An exposed β-strand edge poses a mixed chemical problem: its backbone needs hydrogen-bond partners, while the nonpolar and charged side chains around it need a complementary surface. The target, a PilZ domain-containing protein from Deinococcus, presents such an edge to a 94-residue minibinder. All structures and binding effects described here are computed, and none is measured.

Target sequence: MLAMVLDQESQRFVVGVQAAYIEPSIELIGVRVELCAWSNLTLMAEVENQGHATVDQLPSELSDICEFEMQPNGSIRVAGFLRQAYGWCEMTFQNPKMAVEYCHENS

Starting binder sequence: SDYDSSHRLIAVLPGSEAEARAAIEDFADRLRRTARERGLAEGLLIEVRVRPSKRPGHPIGAADIYMELPKAFAIMRALLPVIRRFLREVEARD

Co-folded model of the target and the binder:
């Protein structure tokens, strides 16, 4: 299950997943990623009658994150499908700080 | 001293606080050794802590790994196998 919060005013993006697909394994069960304090954020999404375009705000939260990667210029790119309309969305964070938390559940 | 990437592993560890501290310290040493062997240790800081939980005999351990963001993906790719092995060891102890 994917949960996310994007707050452009406070420059905070948080996403939590129950399973992370990281090469070479999916054994990590609880992963929470936070990006913050970026110098710039570019949002691109499928927009009705415009195709893939830059937007000021996401039309909805993401339902899936398909790509999470460092770009050659040092930015972080997060991409996937929007919950509404299932359109492709890309978020590019320039010069962010990144915090990752891995939680292991014992019973 | 201005790290822009941090990674935290939190786990409930079996045993006393002293036993958990020994285990998490050994885990941190394994992380440091792996990073050194791979030439990734420069600028890497690893800190660990243990604290009690509400369940006796189940303290909470944390390992914090700090690094520069441009190096984070390479470092964590190298360290993930060590992390997985540690978590499997924790599960095997109950």
């Amino acid at each position: 299950m994917l949960a996310m919060v994007l707050d452009q005013e406070s420059q905070r993006f948080v996403v939590g997943v129950q399973a992370a697909y990281i090469e070479p394994s999916i054994e990590l069960i609880g992963v929470r990623v936070e990006l913050c304090a970026w110098s710039n954020l570019t949002l691109m999404a499928e927009v009705e009658n415009q195709g893939h375009a830059t937007v000021d705000q996401l039309p909805s939260e993401l339902s899936d994150i398909c790509e999470f990667e460092m770009q050659p210029n040092g930015s972080i790119r997060v991409a996937g499908f929007l919950r509404q309309a299932y359109g492709w969305c890309e978020m590019t964070f320039q010069n962010p700080k990144m915090a990752v938390e891995y939680c292991h559940e014992n019973s | 001293s201005d790290y822009d990437s941090s990674h935290r592993l939190i786990a409930v560890l079996p045993g006393s606080e002293a036993e958990a501290r020994a285990a998490i310290e050994d885990f941190a040493d394994r992380l440091r050794r792996t990073a050194r062997e791979r030439g990734l240790a420069e600028g890497l800081l690893i800190e660990v802590r243990v604290r009690p939980s509400k369940r006796p005999g189940h303290p909470i351990g944390a390992a914090d790994i700090y690094m520069e963001l441009p190096k984070a993906f390479a470092i964590m790719r190298a360290l993930l196998p060590v992390i997985r092995r540690f978590l499997r060891e924790v599960e095997a102890r109950d």

In the starting model, which is the first working design, binder strand 1 pairs with the target strand from Met98 to His104, and binder helix 2 covers the adjacent surface.

## Mutant 1: V12N

Binder Val12, in strand 1, only grazes target His104 and Asn106. V12N is modeled here, and it appears to leave binding essentially unaffected. Asn12 brushes Asn106 alone, and binder Leu9 loses its packing against target Tyr102. This side chain is probably too peripheral to matter much, and the swap is not kept.

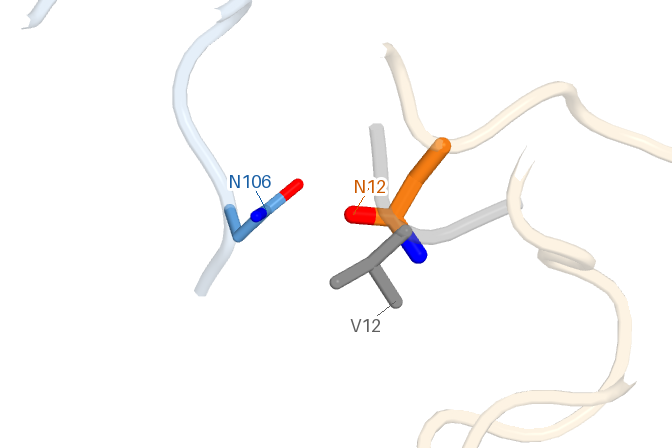
V12N beside target Asn106, with the old side chain gray, the new one orange and the target blue. Throughout, dashed lines are the polar contacts of just the one model drawn; the text follows the consensus of the predictions, so the two can differ.

## Mutant 2: F73K/E91L

In helix 2, binder Phe73 rests against target Phe68, Glu69, Met70 and Met98, while binder Glu91 hydrogen-bonds to target His104. The predicted effect of F73K/E91L on binding is unfavorable. Lys73 hardly reaches Met70, and Leu91 meets target Ile26 and His104 without the hydrogen bond. Either loss could be responsible.

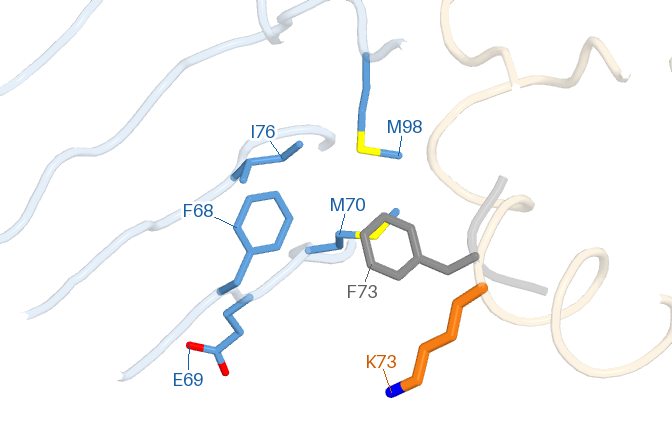
F73K with target Phe68, Glu69, Met70, Ile76 and Met98.

## Mutant 3: F73V

This swap removes the binder's Phe73 ring from the same patch around target Met70. With F73V, the binder likely ranks alongside the working design, which stays unchanged. Val73 retains only Met70, while binder Arg8 and Ile10 gain contacts with target Glu101 and Cys103, respectively. A smaller nonpolar group seems sufficient here.

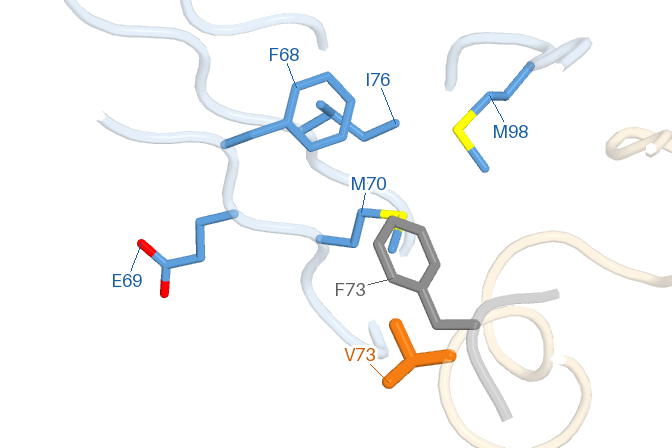
F73V with target Phe68, Glu69, Met70, Ile76 and Met98.

## Mutant 4: L9V/M76K

Binder Leu9 and Met76 both lie against target Tyr102. When L9V/M76K is modeled, it appears to impair binding severely, and no reliable complex emerges. Shortening one side chain and charging the other may spoil the nonpolar surroundings of the tyrosine.

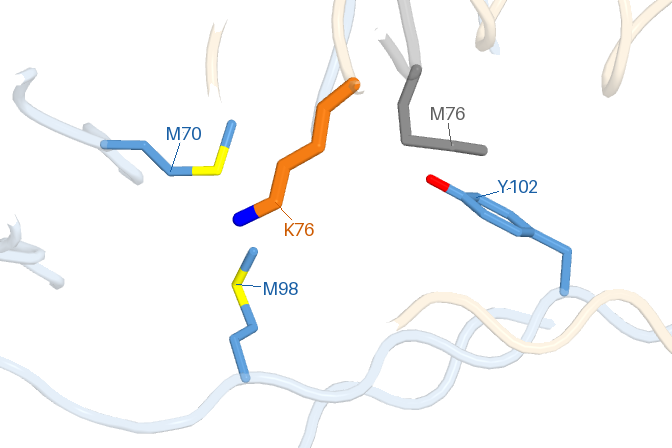
M76K with target Met70, Met98 and Tyr102.

## Mutant 5: I10T/R84P

Binder Ile10 touches target Glu101 and pairs with the backbone of Tyr102 and His104; binder Arg84 touches target Glu27. The computed effect of I10T/R84P is strongly unfavorable, leaving the binder's placement uncertain. Proline may distort helix 2, and threonine offers less nonpolar surface, but their effects cannot be separated.

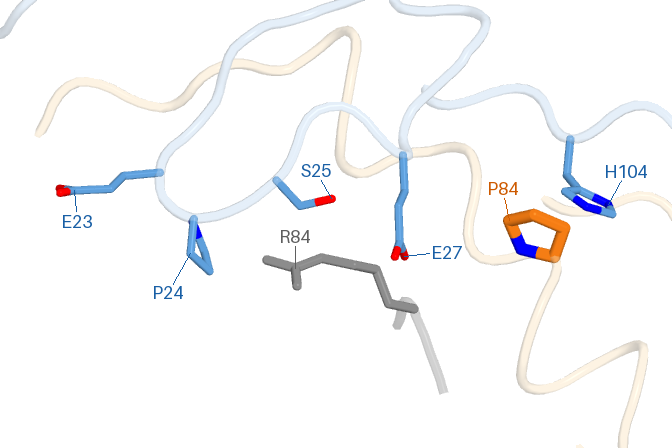
R84P overlaid on the earlier pose, near target Glu23, Glu27 and His104.

## Mutant 6: L69V

Binder Leu69, in helix 2, sits among target Met70, Pro96 and Met98. With L69V, the binder likely ranks far below the working design. No dependable binding mode is found, perhaps because the shorter, β-branched valine cannot fill this nonpolar patch.

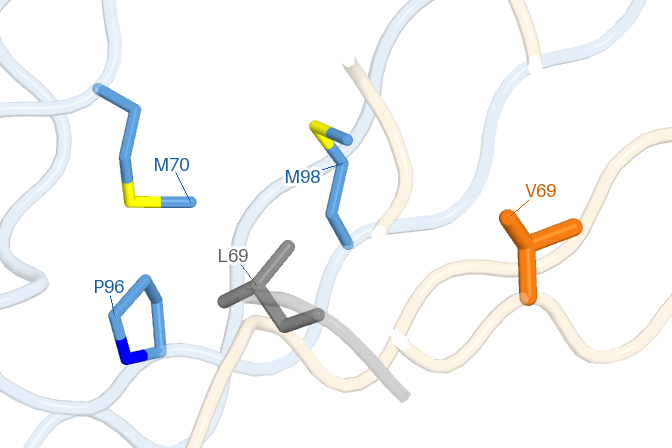
L69V overlaid on the earlier pose, with target Met70, Pro96 and Met98.

## Mutant 7: D4E

Binder Asp4 lies against target Lys97 and hydrogen-bonds through its backbone to Met98. As modeled, D4E appears to impair binding. Glu4 keeps the backbone bond but loses the lysine contact. Since the charge is unchanged, the extra length is the probable cause.

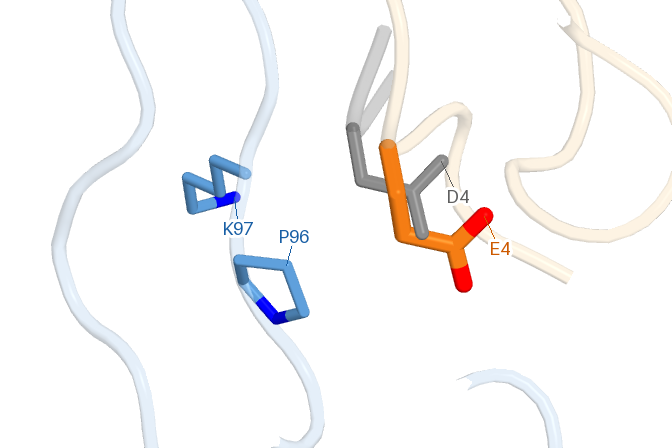
D4E with target Pro96 and Lys97.

## Mutant 8: S5R/F73V

Binder Ser5 grazes target Met98, and binder Phe73 covers the patch around target Met70. The predicted effect of S5R/F73V is strongly unfavorable, with no well-defined complex. Because F73V alone is neutral, the bulky, charged Arg5 is the likely cause, by itself or in combination.

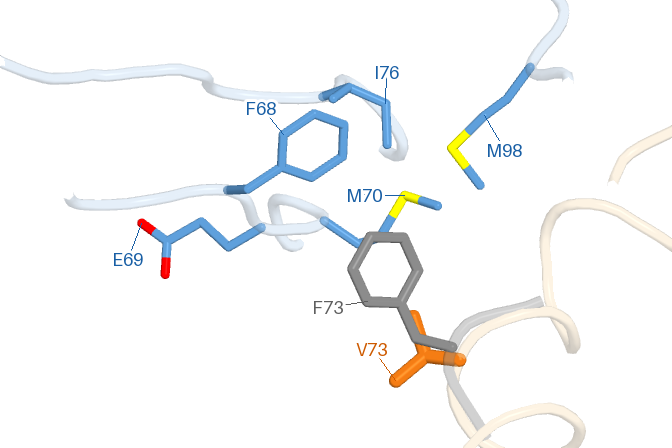
F73V overlaid on the earlier pose, with target Phe68, Met70 and Met98.

## Mutant 9: L87I

Binder Leu87, in helix 2, contacts target His104. With L87I, the binder likely ranks level with the working design. Ile87 makes the same contact, suggesting that either branching pattern fits, and leucine is retained.

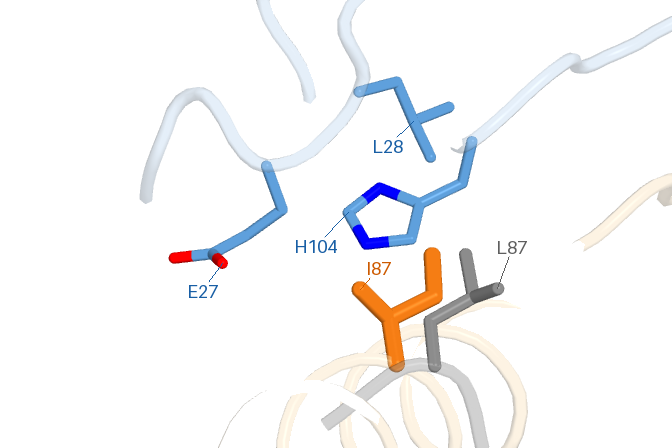
L87I with target Glu27, Leu28 and His104.

## Mutant 10: H7E/R8I

Binder His7 nestles against target Val100 and Tyr102 and hydrogen-bonds to the latter, while binder Arg8 pairs with the backbone of both. In the model, H7E/R8I appears to impair binding greatly, and the binder cannot be placed reliably. Losing the histidine ring, or making the strand more negative near target Glu101, could explain this.

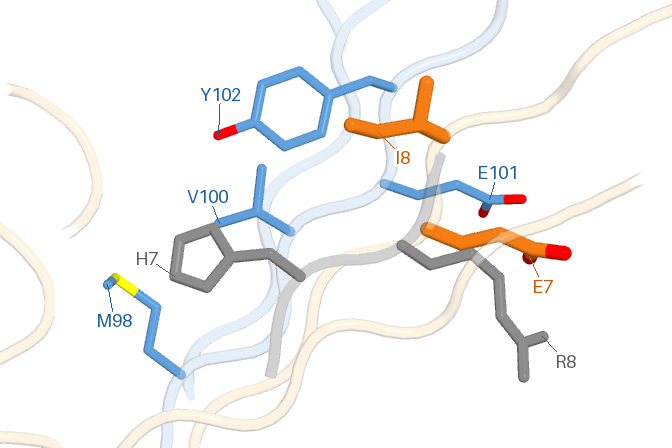
H7E/R8I overlaid on the earlier pose, with target Val100, Glu101 and Tyr102.

## Mutant 11: L69Y/R77M

Binder Leu69 contacts target Met70, Pro96 and Met98, whereas binder Arg77 has no consistent target partner. The expected effect of L69Y/R77M is strongly unfavorable, and no credible complex results. Taken with L69V, this suggests a site fitted to leucine, although R77M may contribute.

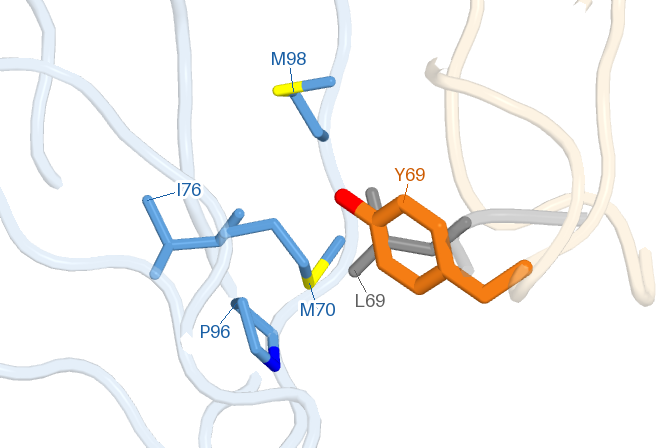
L69Y overlaid on the earlier pose, with target Met70, Ile76, Pro96 and Met98.

## Mutant 12: R8W/L9W

Binder Arg8 pairs with target Val100 and Tyr102, and binder Leu9 leans on that tyrosine. With R8W/L9W, the binder likely ranks far below the working design. Its position is unresolved, possibly because adjacent indole rings crowd the paired strands.

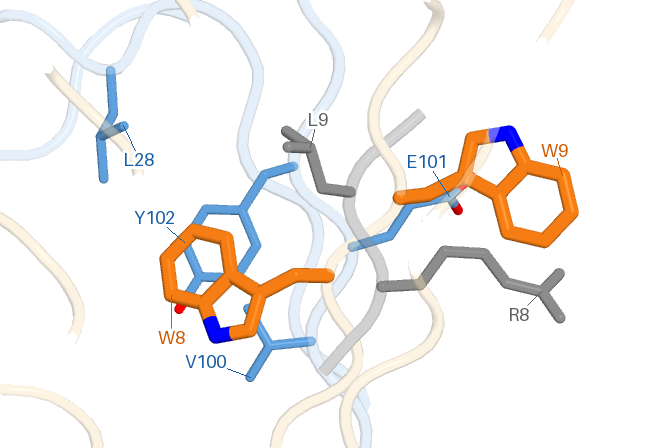
R8W/L9W overlaid on the earlier pose, with target Leu28, Val100, Glu101 and Tyr102.

## Mutant 13: R84A

Binder Arg84 reaches from helix 2 to target Glu27. R84A is modeled here, and it appears to enhance binding. Ala84 contacts target Glu23 instead. A small, helix-favoring residue may let the helix settle against this loop, whereas the proline tried earlier would tend to disrupt it. R84A enters the working design.

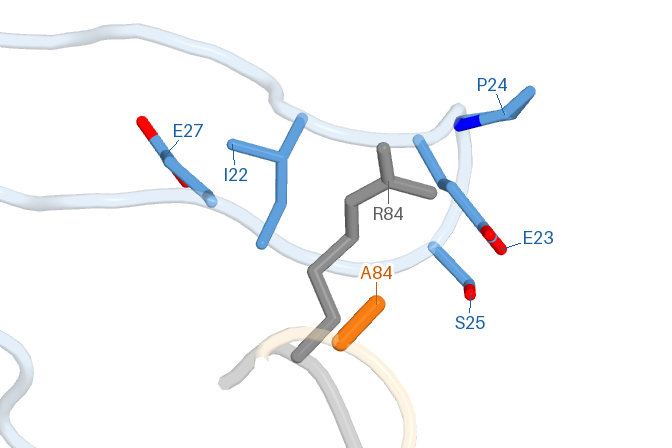
R84A with target Ile22, Glu23, Pro24, Ser25 and Glu27.

## Mutant 14: D4P/S6R

Binder Asp4 pairs with the backbone of target Met98, and binder Ser6 with that of Met98 and Val100. The computed effect of D4P/S6R is strongly unfavorable. Pro4 and Arg6 preserve these hydrogen bonds, so the contacts do not explain the result.

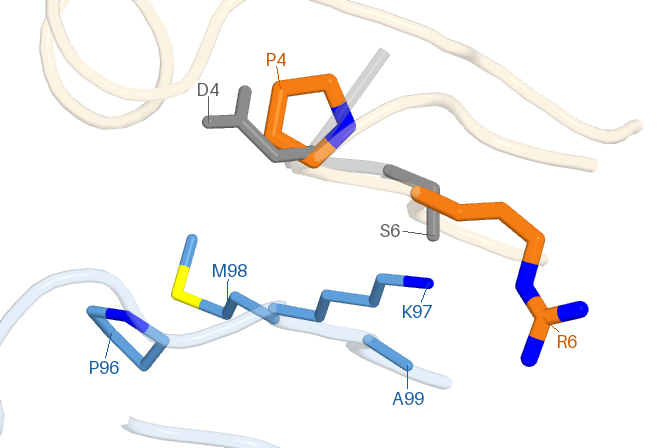
D4P/S6R with target Pro96, Lys97, Met98 and Ala99.

## Mutant 15: P70Y/I83F

In helix 2, binder Pro70 and Ile83 only skim target Met70 and Ile22, respectively. With P70Y/I83F, the binder likely ranks above the working design. Tyr70 makes no persistent target contact, while Phe83 meets target Tyr102. Aromatic packing or a helix stabilized by removing proline could account for the gain, and both swaps are kept.

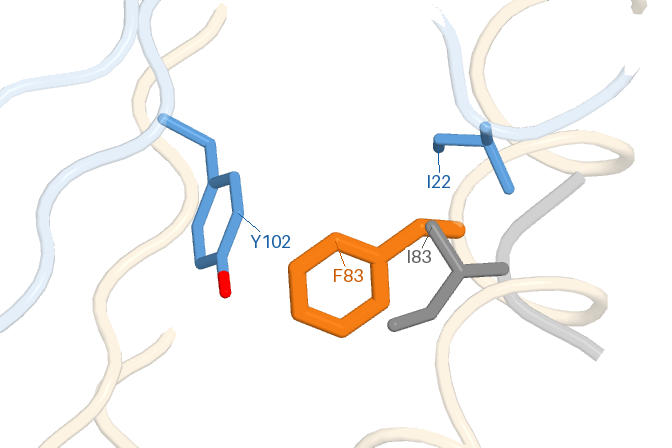
I83F with target Ile22 and Tyr102.

## Mutant 16: H7F/V12D

Binder His7 contacts target Val100 and hydrogen-bonds to Tyr102, and binder Val12 now pairs with the backbone of target His104. When modeled, H7F/V12D appears to impair binding severely, giving no trustworthy complex. Phenylalanine lacks histidine's hydrogen-bonding nitrogens and aspartate suits strands poorly, so either may be at fault.

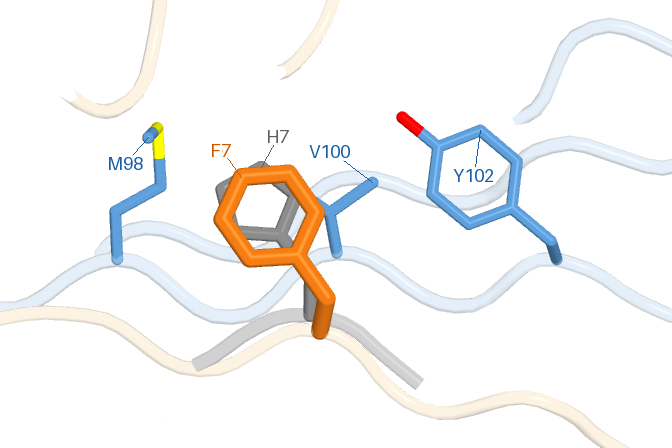
H7F with target Met98, Val100 and Tyr102.

## Mutant 17: S5A/M76A

Binder Ser5 grazes target Met98, and binder Met76 lies against target Tyr102. The predicted effect of S5A/M76A is favorable. Each alanine touches the same partner only lightly, while binder Phe73 gains contact with target Ile76. Less bulk at binder position 76 may help seat the helix, or position 5 may prefer a small nonpolar group. Both swaps are carried forward.

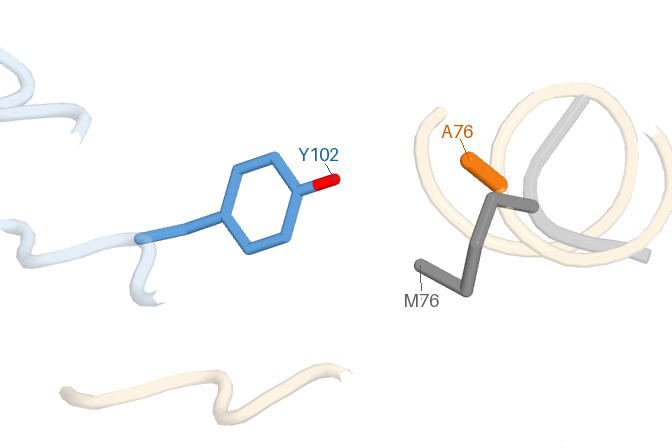
M76A with target Tyr102.

## Mutant 18: R88D

In the working design, binder Arg88 forms a salt bridge with target Glu23 and rests on Ile26. With R88D, the binder likely ranks far below that design. No reliable arrangement is found, plausibly because aspartate replaces attraction to Glu23 with repulsion.

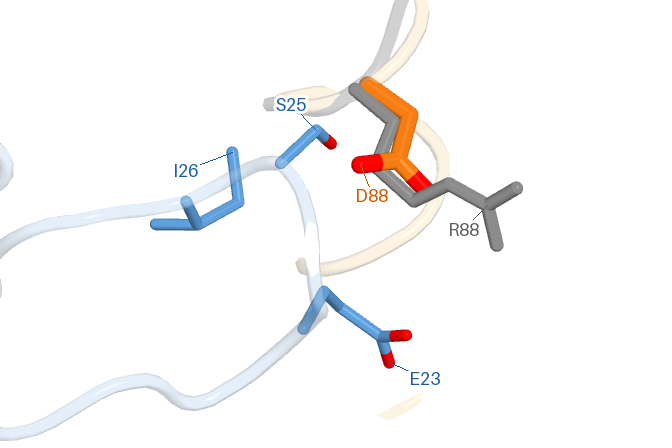
R88D overlaid on the earlier pose, with target Glu23, Ser25 and Ile26.

## Mutant 19: A5S/F83M

Binder Ala5 brushes target Met98, and binder Phe83 now only skims target Ile29 and Tyr102. As modeled, A5S/F83M appears to impair binding greatly. Ser5 still brushes Met98 and Met83 settles against Tyr102, but binder Leu9 loses that tyrosine, and binder Arg8 loses its packing and salt bridge with target Glu101. The cost may lie in these indirect changes, though neither swap is isolated.

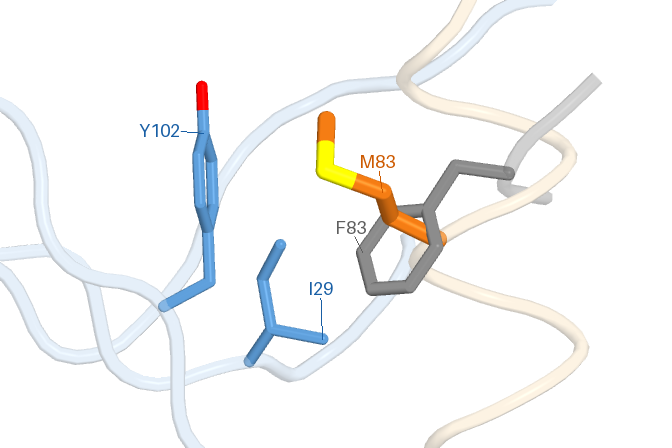
F83M with target Ile29 and Tyr102.

## The highest-ranked design

Mutant 17, carrying S5A/P70Y/M76A/I83F/R84A, is the best of the series. It is predicted to bind far better than the start, and its interface is modeled with confidence.

Final binder sequence: SDYDASHRLIAVLPGSEAEARAAIEDFADRLRRTARERGLAEGLLIEVRVRPSKRPGHPIGAADIYMELYKAFAIARALLPVFARFLREVEARD

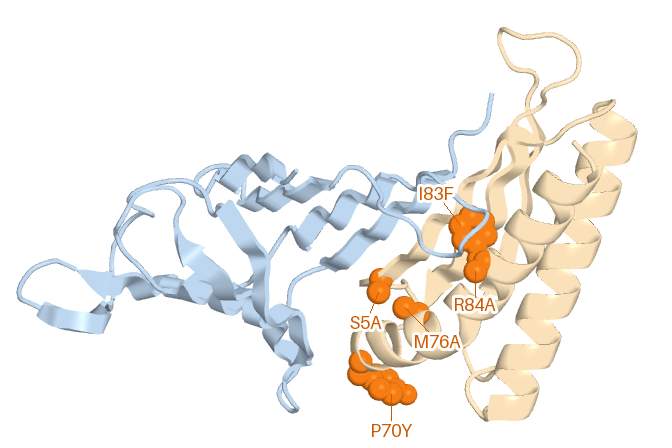
The final complex, with the target pale blue, the binder pale orange and side chains that differ from the start as orange spheres.

## What the target wants

The predictions favor a binder strand whose residues 4, 6, 8 and 10 pair with the target backbone from Met98 to His104. Along it, they favor aspartate over glutamate at position 4, His7 and Leu9 against target Tyr102, and Arg8 and Ile10 beside target Glu101.

On the binder helix, the clearest preferences are leucine at 69 for the target's methionine-rich patch, alanine at 84 beside its loop, and a positive side chain at 88 for target Glu23. Binder positions 73 and 87 tolerate the nonpolar alternatives tried, and Glu91 supplies a hydrogen bond to target His104. Binder Ala5 with Ala76, and Tyr70 with Phe83, are supported only as pairs.

The predictions argue against shortening binder Leu69 or making position 88 acidic. Less certainly, because the swaps come in combinations, they also disfavor replacing His7, crowding strand 1 with bulky side chains, placing lysine at 73 or 76, and introducing proline at 4 or 84.